The surface this binder covers on ABR034Wp, from Eremothecium gossypii, is a stretch of β-strands and adjoining loops, where aromatic and aliphatic side chains lie among several lysines. The binder is a 67-residue minibinder that lays two helices across it. All structures and binding effects here are predicted, not measured.

Target sequence: MSLTNGEENEEVLFCEKAKLLIFDSDTKGYTSRGVGELKLLRKKDDKGKVRVLMRSEGMGHVLLNTSVVKSFKYQPIDADNENLIKWPIITDGKLETFIIKVKQKADGRRLVGAVADAQQAMEGHHHHHH

Starting binder: PSISERIKMIKMPLEFIEDNMENIKKHIKKTKDDEERKELKKILKAFEEDYEHLEKLLREEEAEEEQ

At the start, binder helix 1 runs from target K28 past target P88 to target S71, and helix 2 returns over target I90, L95 and F23. Residues belong to the binder unless marked as the target's. Each mutant is made from the template, the best design so far.

Binding to the target is examined for the I10M, N20H mutant, and the prediction is a large loss relative to the template. In helix 1, I10 rests against target F23 and K28, and N20 hydrogen-bonds to the backbone of target K73. The mutant cannot be placed reliably, so neither edit can be singled out.

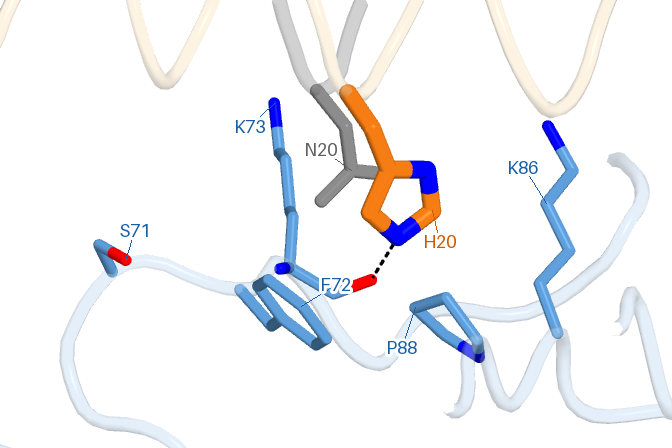
N20H near target F72, K73 and K86, with the old side chain gray, the new one orange and target residues blue. These views use one predicted model apiece and draw its polar contacts as dashes; some don't hold up in repeat predictions, and the text doesn't count them.

Against the target, I24K makes for a far worse predicted binder. I24, in helix 1, lies against target F72. No trustworthy complex emerges with lysine, but a likely cause is the cost of putting a charge where a nonpolar side chain meets an aromatic ring.

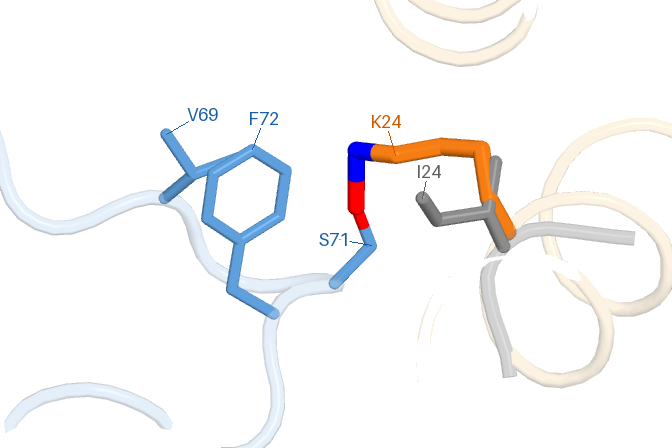
I24K beside target V69, S71 and F72.

Put simply, I17W with N23F is predicted to make this binder stick far less tightly. In the template, I17 touches target L95, and N23 hydrogen-bonds to the backbone of target S71. Two bulky rings may crowd helix 1, though the mutant's placement is too uncertain to show it.

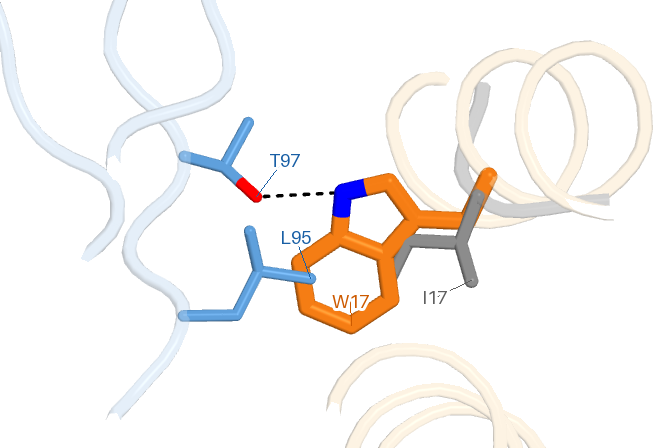
I17W beside target L95 and T97.

After M12L and P13G, the binder is predicted to hold on far more tightly than the template does. M12 lies against target Y30 and I77, whereas L12 only grazes target I77, D78 and K86, and position 13 makes little contact either way. Elsewhere some contacts go and others form, including a salt bridge from E60 to target K28. The local contacts do not explain the gain. Removing a proline may let helix 1 settle better, but that edit is not isolated. Both edits enter the template.

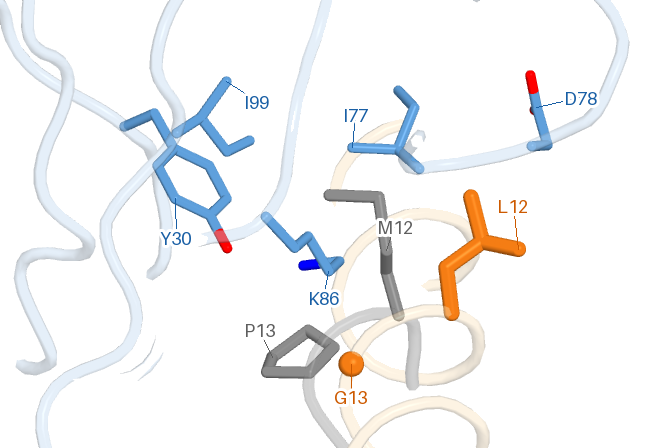
M12L and P13G with target Y30, I77, D78 and K86.

There is reason to expect that I17L, F47Y, D50M and L57H together make binding much weaker. F47, in helix 2, sits among target F72, P88, I90 and L95, a nonpolar cluster that may tolerate a tyrosine hydroxyl poorly. With four edits and no dependable structure, that remains a guess.

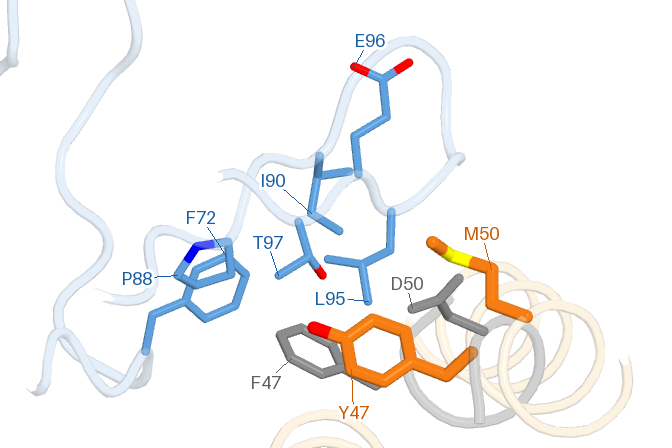
F47Y and D50M with target F72, P88, I90 and L95.

Once L54F is in the sequence, affinity is predicted to be higher. L54, in helix 2, hardly reaches target F23, while F54 packs against it. The larger ring probably closes a gap with an aromatic contact, outweighing the lost contact between L57 and target S25. L54F is carried forward.

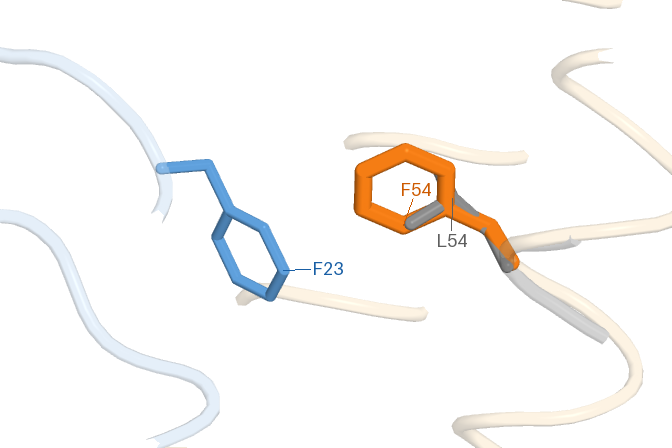
L54F beside target F23.

For the R6K, N23S mutant, the computed result is a large loss of binding relative to the template. In helix 1, K6 still lies against target K28, and S23 keeps the hydrogen bond to the backbone of target S71. M9 leaves target I77, but so small a change does not readily explain the drop.

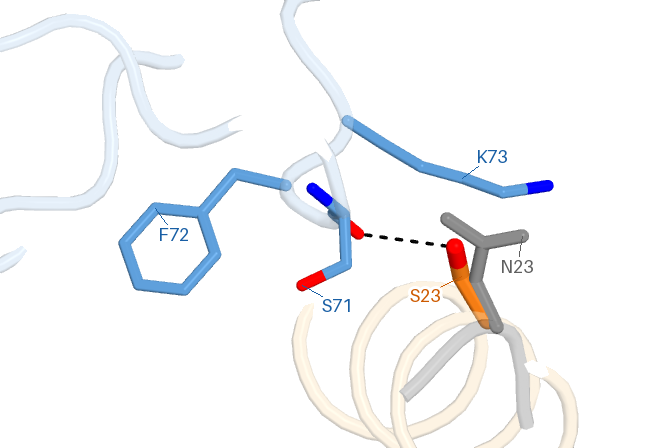
N23S beside target S71, F72 and K73.

F16D makes for a far worse binder in the prediction. From the middle of helix 1, F16 spans target K73, Q75, K86, P88 and T97, while D16 reaches only target K86. A nearby lysine apparently cannot repay the loss of broad nonpolar packing.

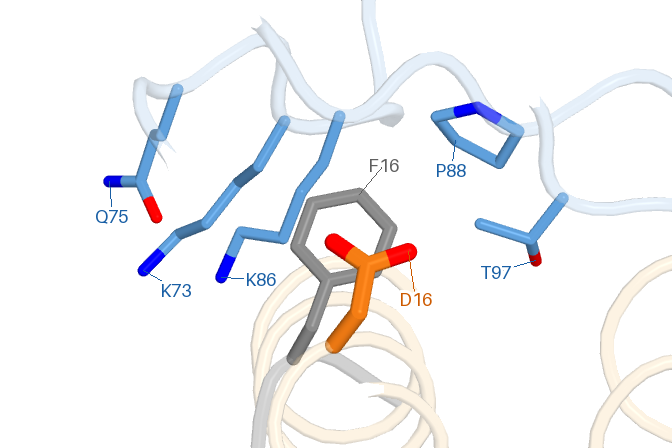
F16D among target K73, Q75, K86, P88 and T97.

R6D with F54V is expected to make the binder stick much less tightly. R6 lies along target K28, and F54 meets target F23. The mutant's position is unresolved, but valine is shorter than the leucine that already fell short at 54, so lost packing plausibly contributes.

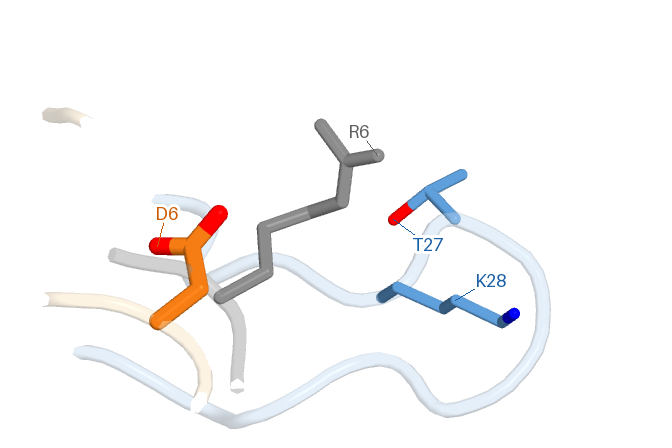
R6D beside target T27 and K28.

After L12E and E49Y, the modelled binder holds on more loosely than the template does. L12 now rests on target D78, and E12 brings a negative charge close to that acid, which suggests repulsion. Position 49, in helix 2, has no steady target contact before or after, though its edit may still contribute.

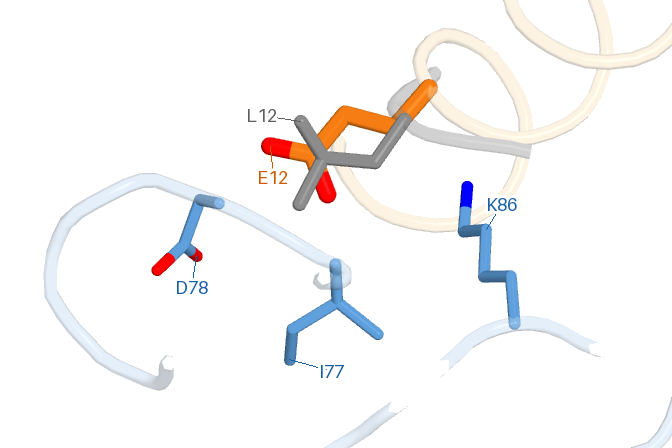
L12E beside target I77, D78 and K86.

There is reason to expect that F16S makes binding much weaker. Like aspartate, serine retains only target K86 from the ring's set of partners. Since a neutral residue also fares badly, the likely common cause is missing hydrophobic bulk.

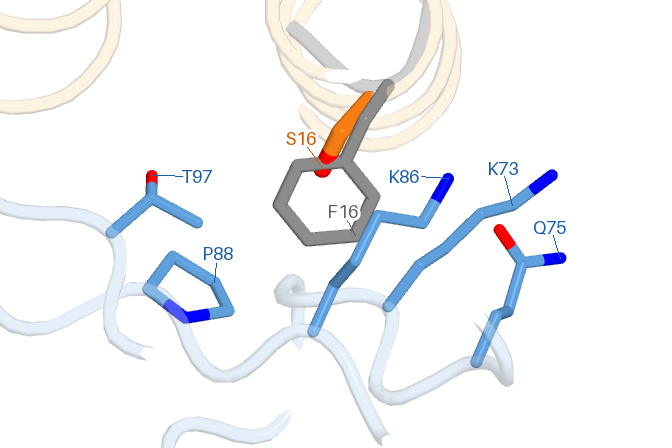
F16S among target K73, Q75, K86, P88 and T97.

Once M9P and E61Q are in the sequence, computed affinity is far lower. P9 keeps target Y30 and trades target I77 for target G29, while Q61 gives up the salt bridge from helix 2 to target K28. R6 also leaves that lysine. Proline may distort helix 1, and the lost charge pair may add to the cost.

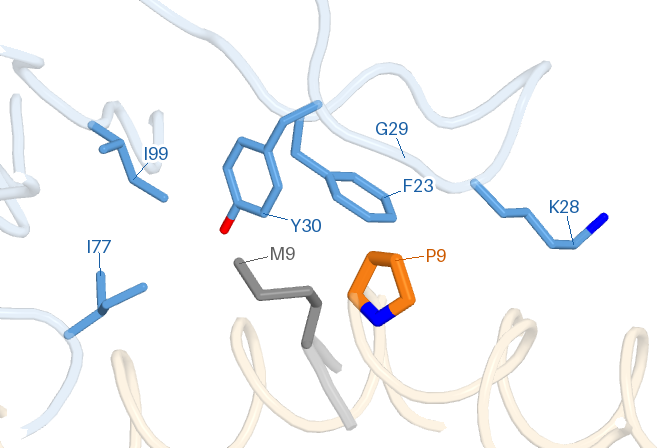
M9P with target G29, Y30 and I77.

Binding is examined for the R6D, D19T, I24T, L57E mutant, and the prediction is a large loss. In the template, L57 covers target F23 and K28, R6 touches the same lysine, and D19 and I24 make only glancing contact. Glutamate may suit the target's ring poorly, but no reliable complex is available to separate the effects.

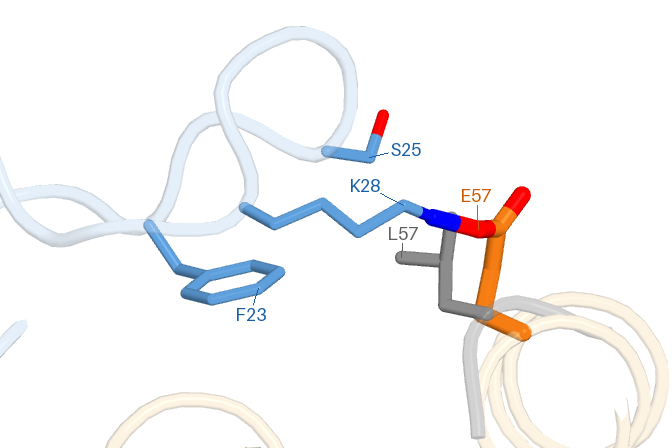
L57E beside target F23, S25 and K28.

Against the target, L12I, F16Q, D19E and N20W make for a far worse predicted binder. Glutamine puts a polar group at 16, and tryptophan replaces the small amide that bonds to the backbone of target K73. Either could hurt, although how this mutant sits is uncertain.

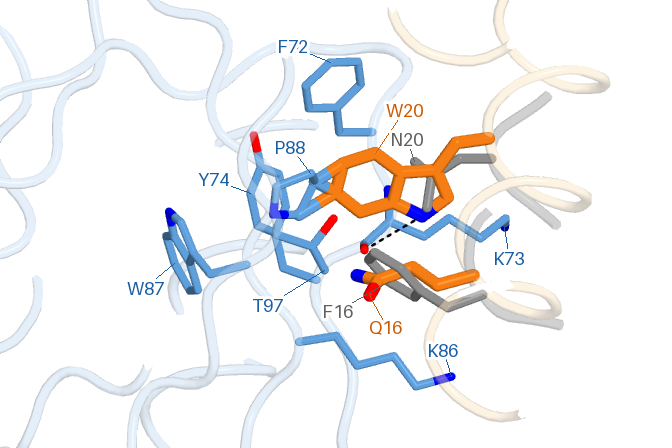
F16Q and N20W with target K73, K86, P88 and T97.

Put simply, A46R is predicted to make this binder stick far less tightly. A46, in helix 2, touches target I90. R46 keeps that contact and adds a hydrogen bond to the backbone of target G93, but neighboring F47 loses target I90. The long, charged side chain may disturb packing worth more than the new bond.

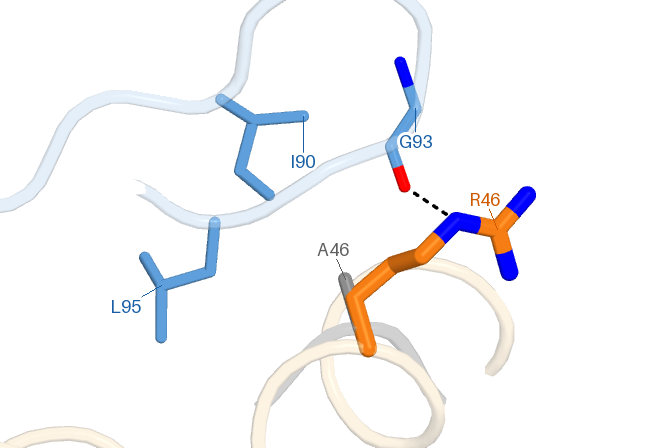
A46R beside target I90, G93 and L95.

After M9A, L12I, N23S and E35A, the binder is expected to hold on about as tightly as the template does. A9 keeps target Y30 but loses target I77, while I12 covers both, perhaps in compensation. S23 preserves the backbone hydrogen bond, and position 35 has no lasting target contact. The template stays as it is.

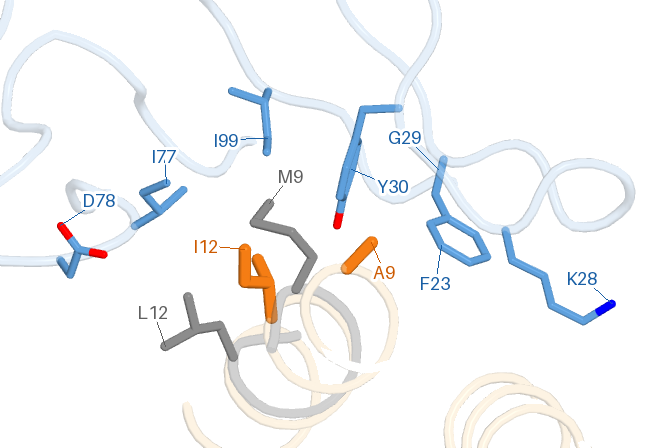
M9A and L12I with target Y30, I77 and D78.

There is reason to expect that G13S, F16M, N23S and L57F together make binding stronger. Where G13 only brushes target K86, S13 hydrogen-bonds to target Y30 and T97. M16 retains target K86, P88 and T97, suggesting that a large nonpolar side chain can serve without a ring. S23 keeps the contacts of N23, and F57 adds target S25 to target F23 and K28. No single edit can take the credit, and all four enter the template.

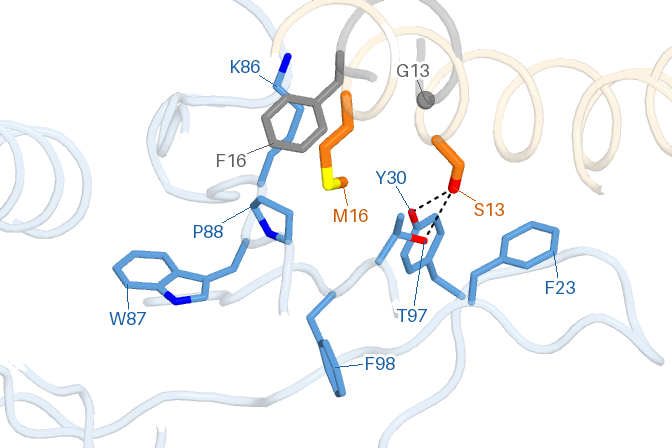
F16M and G13S with target Y30, K86, P88 and T97.

Once R6H, M16S, D19A and D33E are in the sequence, predicted affinity is far lower. S16 loses target P88 and T97, A19 cannot form the salt bridge that D19 now makes with target K86, and H6 only skims target K28. Position 33, in the loop, stays off the interface. The result agrees with F16S, though other edits may share the cost.

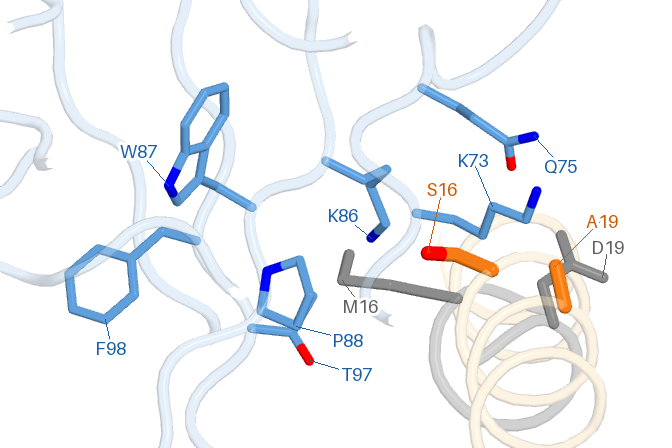
M16S and D19A with target K73, K86, P88 and T97.

For the R6W, N20S, F54E, E61Q mutant, the computed result is a large loss of binding. F54E replaces the ring on target F23 with a charge, and N20S shortens the side chain that reaches the backbone of target K73. Both are plausible causes, but without a credible bound structure they cannot be separated from the two edits near target K28.

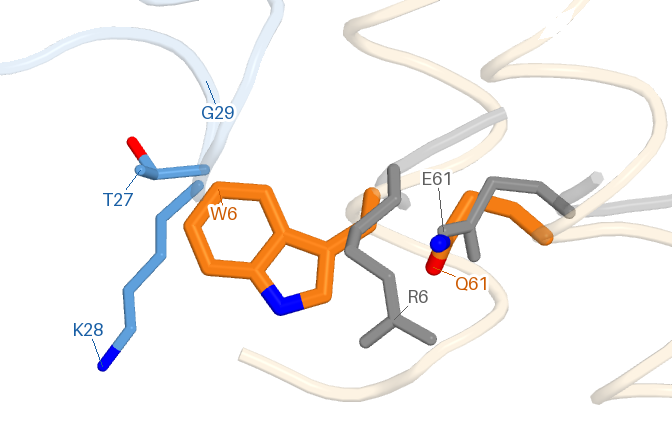
R6W and E61Q beside target T27, K28 and G29.

The best design overall carries M12L, P13S (by way of glycine), F16M, N23S, L54F and L57F. It is predicted to bind far better than the starting binder, and its interface is modelled with confidence.

Final binder: PSISERIKMIKLSLEMIEDNMESIKKHIKKTKDDEERKELKKILKAFEEDYEHFEKFLREEEAEEEQ

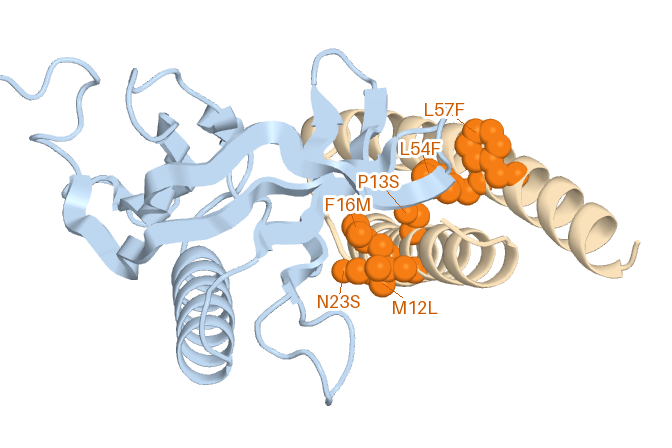
The final complex, with the target pale blue, the binder pale orange and side chains that differ from the start as orange spheres.

On this target, the predictions favor nonpolar packing from both helices. Position 16 calls for a large hydrophobic side chain, phenylalanine or methionine, over target K86, P88 and T97. Position 54 does better with phenylalanine than leucine against target F23, with I10 and F57 alongside. I24, I43 and F47 cover target F72, and alanine is preferred to arginine at 46. Single edits support the preferences at 16, 24, 46 and 54, while the rest, including methionine at 16, are inferred from combined edits or contacts.

Around that packing, the favored design places small polar side chains: S13 toward target Y30 and T97, N20 toward the backbone of target K73, and serine at 23 toward the backbone of target S71, which asparagine also reaches. D19 pairs with target K86, and R6 lies along target K28. The predictions argue against small polar residues at 16, lysine at 24 and a long, charged side chain at 46, even one that adds a hydrogen bond. Less directly, they disfavor proline within helix 1 and acids facing target F23 or D78.